The target was the flagellar basal-body rod protein FlgC from Alphaproteobacteria.

Target sequence: MIMDAMQISRSGLDVEWQRLQIIAQNLANVDTSKTVTGTSYRALRLVSGPAENFADVVARKGVPVRPTGVKVLGIEAQPGGVRRVYDPNDPQADAKGFVSYPAIDHAGEMTLLIRTSRAYEANLTAMSIAHQMYARALDFGKQA

Starting binder sequence: VTAEDLFKLADGLYERVDAFTKILDKFRKSGSEDDEKEAKKKKKEVVDQLIKLIAAFKEWRKEQ

Structure prediction before any mutation:
């Protein structure tokens, strides 16, 4: 249905916009050795999934529920920990002369950025098409 | 903010990512301090453009 397509595209836009913000945060913090709490900054990732919730699944008595789009399920640390760089003159260096930085793969983050931005554009295009189709359906219902 | 503005900002983002990728590859081969400085500059340009795109998407969303 046209409204379902608009809902799915809108939920996708919201998810990808949040993912862009997390990517921006990771890239801005790639050289951050410590947070305000004294621990190393850890790269984050957005976890997303279907917008269908458990109550809707349980209430479904043999009638398939159409996909309702996506939503943010949470934000978690990326795997990979920290990387240690020998720089004994850095004020953040430990007793052995190593500074701890987030284990961020620059190329991987840039790839994710491109894919995320392209997904956002695709959702924007799909939403625009669905909006045009909905507007045409309303005009068709009006007897001119 | 129009959808055309958003697509132009996204194109600008892709160009800056491409530039960063090229200088990063060069730095990984050369190891030079000059290439490292240029790579850091290009990374900042990517982040700045991304922030612009994020803000523009937010404004466009409000207008819908």
């Amino acid at each position: 249905m046209i409204m379902d397509a608009m809902q799915i595209s809108r939920s996708g836009l919201d998810v990808e916009w949040q993912r862009l913000q997390i990517i921006a945060q990771n890239l801005a913090n790639v050289d951050t050795s410590k947070t305000v709490t004294g621990t190393s900054y850890r790269a984050l990732r957005l976890v997303s999934g279907p917008a269908e919730n458990f109550a809707d699944v349980v209430a479904r008595k043999g009638v398939p529920v159409r996909p309702t789009g996506v939503k943010v399920l949470g934000i978690e640390a990326q795997p990979g920990g920290v990387r240690r760089v020998y720089d004994p003159n850095d004020p953040q260096a430990d007793a052995k002369g190593f500074v701890s930085y987030p284990a961020i793969d620059h190329a991987g983050e840039m790839t994710l950025l491109i894919r995320t931005s392209r997904a956002y554009e695709a959702n924007l295009t799909a939403m625009s098409i669905a909006h045009q189709m909905y507007a045409r359906a309303l005009d068709f219902g009006k007897q001119a | 903010v129009t959808a055309e503005d958003l697509f132009k900002l996204a194109d600008g983002l892709y160009e800056r990512v491409d530039a960063f990728t090229k200088i990063l590859d060069k730095f990984r081969k050369s190891g030079s301090e000059d290439d490292e400085k240029e790579a850091k500059k290009k990374k900042k340009e990517v982040v700045d453009q991304l922030i612009k795109l994020i803000a523009a998407f937010k404004e466009w969303r409000k207008e819908q």

All structures and binding effects described here were predicted by computation, and none was measured in a laboratory.

## Mutant 1: F20L

The F20L change, in the binder's first helix, was expected to reduce affinity. Phe20 had rested against the target's Met110, whereas the leucine mutant could not be placed reliably on the target. Methionine sulfur interacts well with aromatic rings, so a smaller aliphatic side chain may have been a poorer partner. The starting design remained the parent sequence.

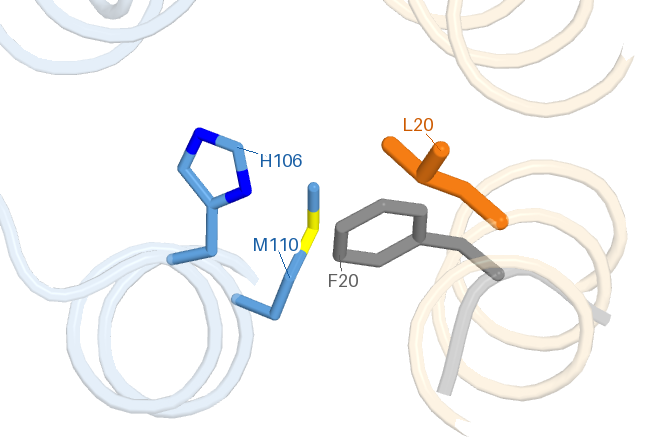
The F20L change beside target His106 and Met110, with the old side chain in gray, the new one in orange and target residues in blue. The close-ups each come from a single predicted structure, whose polar contacts are dashed; the description keeps to bonds found in a majority of the models.

## Mutant 2: L24P

Predicted affinity was essentially unchanged by L24P, further along the first helix. Neither leucine nor proline made lasting contact with the target. Proline usually disrupts helices, and the contacts did not explain why it was tolerated here. The change was not kept.

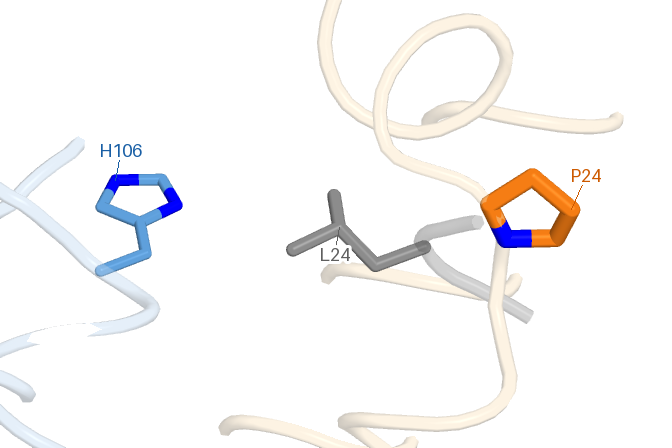
The L24P change, shown with target His106.

## Mutant 3: V17M

Lengthening a first-helix side chain with V17M was expected to reduce affinity. Val17 had fitted against Met110 and Ile114 of the target, but methionine left the binding mode uncertain. A compact side chain may already have filled the available space, and valine was retained.

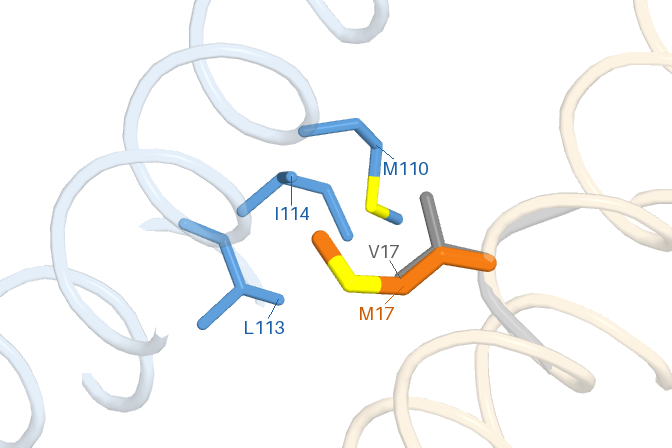
The V17M change laid onto the earlier design's pose, with target Met110, Leu113 and Ile114.

## Mutant 4: K43L

In the binder's second helix, K43L lowered the expected affinity. Lys43 had lain against Val30 in a target loop and formed a salt bridge with the neighboring Asp31. The mutant gave no trustworthy arrangement of the complex. Leucine offers hydrocarbon surface but cannot pair with a carboxylate, which probably explained the loss. The parent sequence stayed as it was.

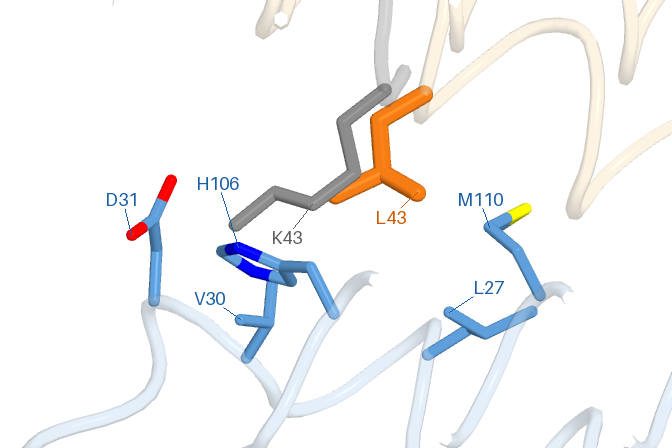
The K43L change among target Leu27, Val30, Asp31, His106 and Met110.

## Mutant 5: V46Q

A reduction in affinity was predicted for V46Q, and the change was dropped. Val46, in the second helix, had made a nonpolar contact with the target's Met110. With glutamine, no dependable complex emerged. Its longer side chain and polar amide were probably ill suited to this hydrophobic surface.

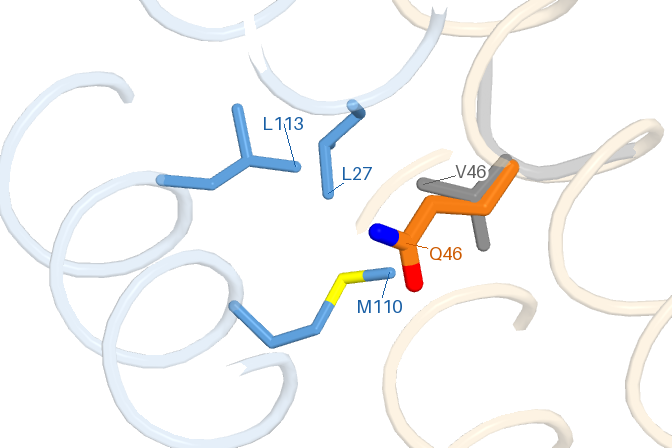
The V46Q change laid onto the earlier design's pose, with target Leu27, Met110 and Leu113.

## Mutant 6: V47L

The V47L change, at the next position of the second helix, was expected to enhance affinity. Val47 had touched the target's Leu27, and leucine kept that contact while also reaching Ala24 and Ala28. Alanines leave shallow hollows on a helix surface, which the extra carbon plausibly helped to fill. This mutant became the parent sequence.

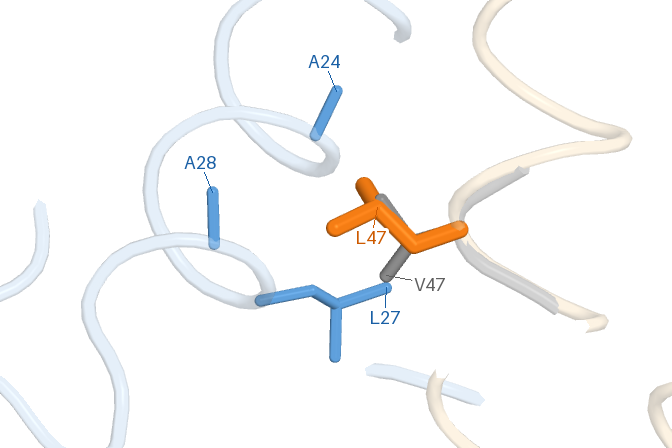
The V47L change against target Ala24, Leu27 and Ala28.

## Mutant 7: L24Y

With L24Y in the first helix, the computed affinity rose. The binder's Leu24 had not engaged the target consistently, whereas tyrosine lay against the target's His106. The longer aromatic side chain apparently bridged the gap and gave the histidine ring a flat partner. Tyr24 joined Leu47 in the parent sequence.

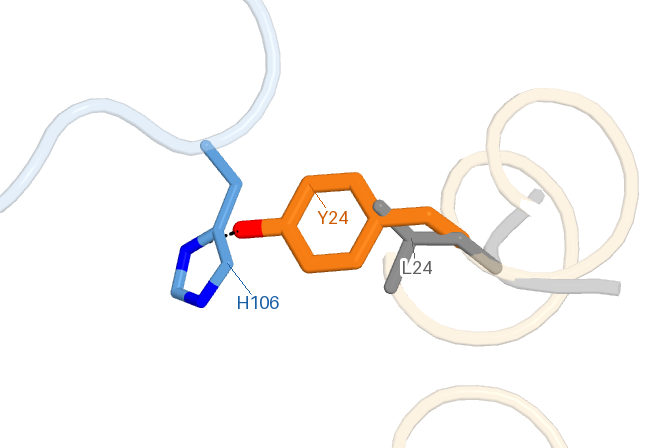
The L24Y change next to target His106.

## Mutant 8: K43R

The second-helix change K43R was expected to enhance affinity greatly. In the parent sequence, Lys43 still touched the target's Val30 but no longer showed its salt bridge to Asp31. Arginine kept the former contact and restored the latter. Its long reach and broad guanidinium group probably held the carboxylate more securely, consistent with the setback when leucine removed the charge.

The gain came even though binder Ala3 and Leu6 lost contact with target Leu124, and binder Ala10 with target Glu121. Arg43 was carried forward in the parent sequence.

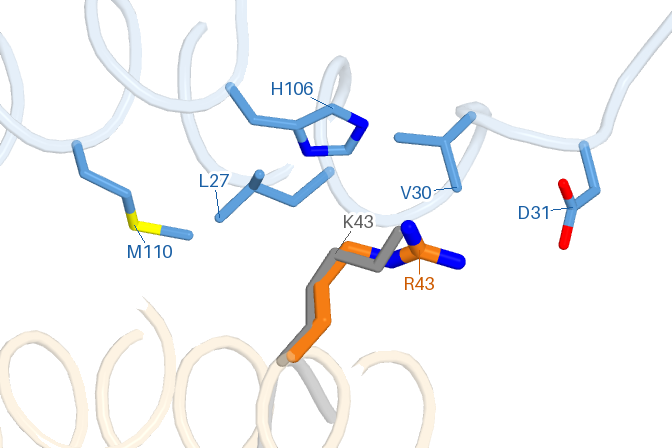
The K43R change among target Leu27, Val30, Asp31, His106 and Met110.

## Mutant 9: E15A

No appreciable effect on affinity was expected from E15A. This first-helix position had no persistent contact with the target as either glutamate or alanine, so removing the charge presumably mattered little to the interface. The parent sequence kept Glu15.

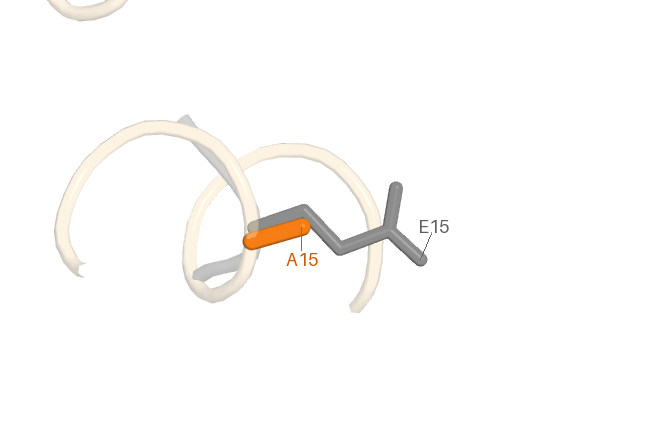
The E15A change, with no target residue near enough to be drawn.

## Mutant 10: L47M

The L47M change was expected to reduce affinity sharply. In the second helix, methionine met the same target residues as leucine: Ala24, Leu27 and Ala28. Elsewhere, binder Phe20 lost a contact that it had in the parent sequence with target His106, and binder Leu50 lost one with target Ile23. Meanwhile, binder Leu6 regained target Leu124, and binder Tyr14 added a hydrogen bond to the backbone of target Ser117.

These shifts did not clearly account for so large a loss, although a flexible, unbranched side chain may have fitted less snugly. Leu47 was retained.

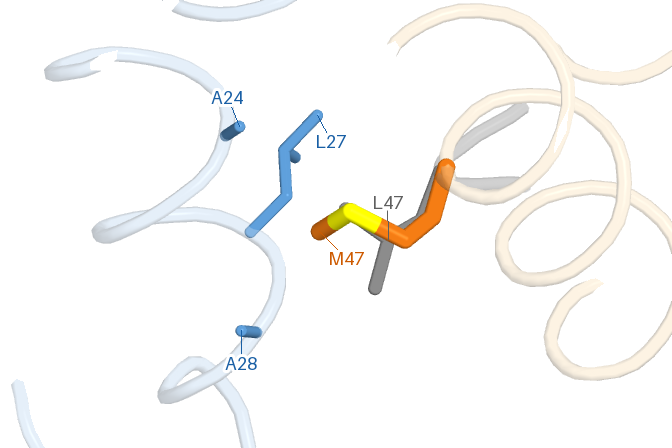
The L47M change against target Ala24, Leu27 and Ala28.

## Mutant 11: L47D

Predicted affinity fell steeply with L47D. Leucine had covered the target's Ala24, Leu27 and Ala28, but the aspartate mutant had no well-defined position on the target. Burying a carboxylate against nonpolar residues strips away its water without supplying a partner, a likely cause of the loss. The change was discarded.

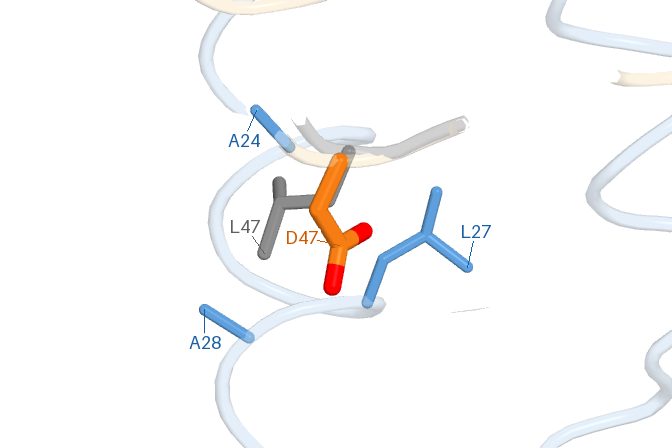
The L47D change laid onto the earlier design's pose, with target Ala24, Leu27 and Ala28.

## Mutant 12: R61Q

Near the end of the second helix, R61Q left the expected affinity about the same. Arg61 had formed a salt bridge with the target's Asp14 while sitting close to the like charge of its Arg10. Glutamine instead hydrogen-bonded to the target's Asp14 and Tyr120 and leaned against that tyrosine. Binder Phe57 also gained a backbone hydrogen bond to Tyr120, and binder Asp11 was no longer close to the like-charged target Glu121.

The new contacts and reduced repulsion may have just offset the lost salt bridge. Arg61 stayed in the parent sequence.

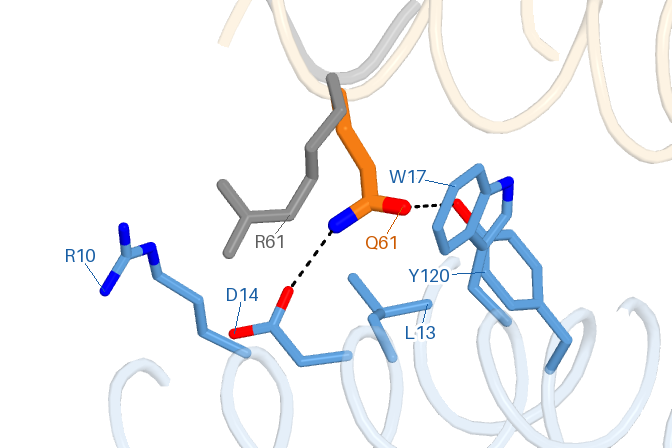
The R61Q change among target Arg10, Leu13, Asp14, Trp17 and Tyr120.

## Mutant 13: L50Q

A large reduction in affinity was expected for L50Q, which was not adopted. Leu50, in the second helix, had nestled among the target's Leu20, Ile23, Ala24 and Leu113. The glutamine mutant could not be positioned with any certainty. Its amide would probably have projected into this hydrophobic pocket with no hydrogen-bonding partner.

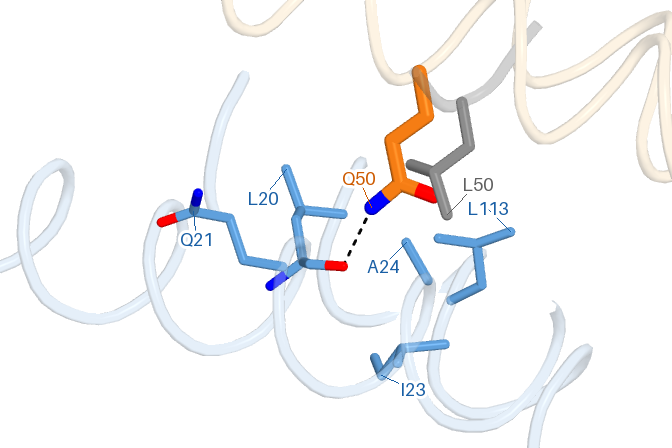
The L50Q change laid onto the earlier design's pose, with target Leu20, Gln21, Ile23, Ala24 and Leu113.

## Mutant 14: L50T

The L50T change was expected to leave affinity roughly unaltered. Where leucine had filled the pocket, threonine only grazed the target's Leu20, Ala24 and Leu113, while binder Ala10 recovered its contact with target Glu121. Threonine is polar like glutamine but may have been short enough to avoid deep burial. Leaving this pocket partly empty thus seemed less costly than pushing an amide into it. The parent sequence kept leucine.

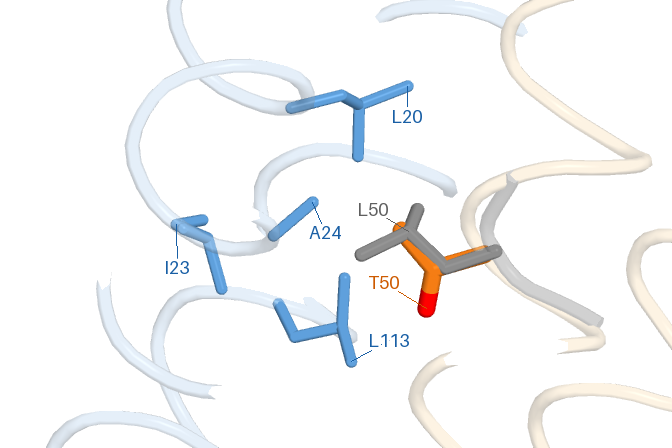
The L50T change among target Leu20, Ile23, Ala24 and Leu113.

## Mutant 15: F20A

Trimming a first-helix side chain with F20A was expected to reduce affinity severely. In the parent sequence, Phe20 lay against both His106 and Met110 of the target, and with alanine no convincing complex was obtained. Together with the loss seen for leucine, this suggested that the site needed the ring's size or flat shape. Phe20 was kept.

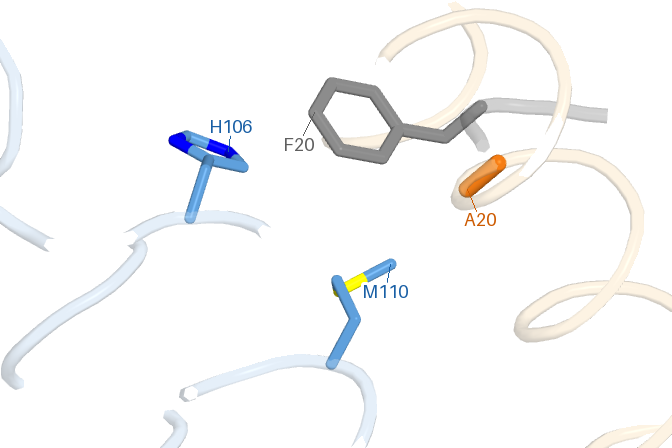
The F20A change beside target His106 and Met110.

## Mutant 16: F57W

Enlarging a second-helix ring with F57W reduced the predicted affinity. Phe57 had contacted the target's Trp17 and Tyr120, and tryptophan extended this to its Leu13 and Asp14. Binder Leu6 and Ala10 also regained target Leu124 and Glu121, respectively. The added contacts did not explain the decline, though the bulkier ring may have crowded the site. The change was not carried forward.

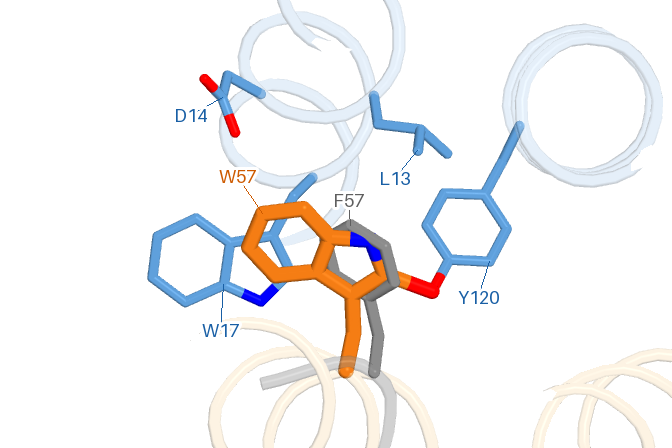
The F57W change among target Leu13, Asp14, Trp17 and Tyr120.

## What the target wanted from a binder

The best design combined L24Y, K43R and V47L. It was expected to bind far more strongly than the starting design, and its interface was modelled with confidence.

Final binder sequence: VTAEDLFKLADGLYERVDAFTKIYDKFRKSGSEDDEKEAKKKRKEVLDQLIKLIAAFKEWRKEQ

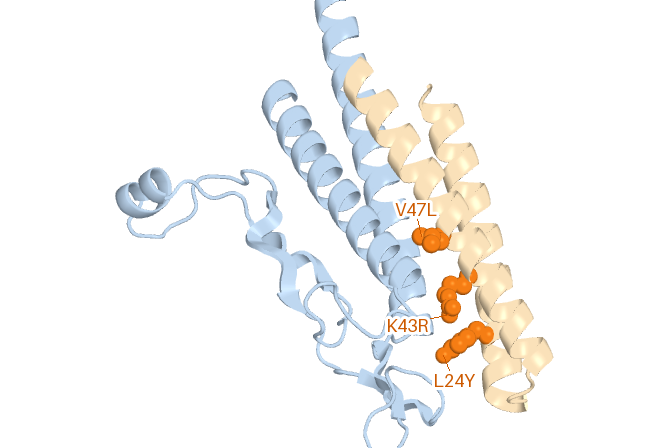
The whole final complex, with the target in pale blue, the binder in pale orange and the side chains changed by L24Y, K43R and V47L as orange spheres.

The predictions favored aromatic rings at binder positions 20 and 24, with phenylalanine against the target's His106 and Met110 and tyrosine against its His106. They favored compact valines at binder positions 17 and 46 beside target Met110, leucine at 47 over target Ala24, Leu27 and Ala28, and arginine at 43 to pair with target Asp31. Binder position 50 accepted leucine or threonine, and 61 accepted arginine or glutamine. At 57, phenylalanine was preferred against target Trp17 and Tyr120.

Other modelled contacts were never tested by a change. Binder Tyr14 hydrogen-bonded to target Ser117, Glu121 and the Arg118 backbone, while binder Phe7, Leu13, Ile54 and Trp60 supplied further hydrophobic packing.

The predictions argued against glutamine at binder positions 46 and 50, aspartate at 47, and methionine at 17 or 47. They also disfavored shrinking Phe20, enlarging Phe57 or removing the positive charge at 43. Matching each side chain's shape and charge to its site appeared to matter more than simply touching more of the target.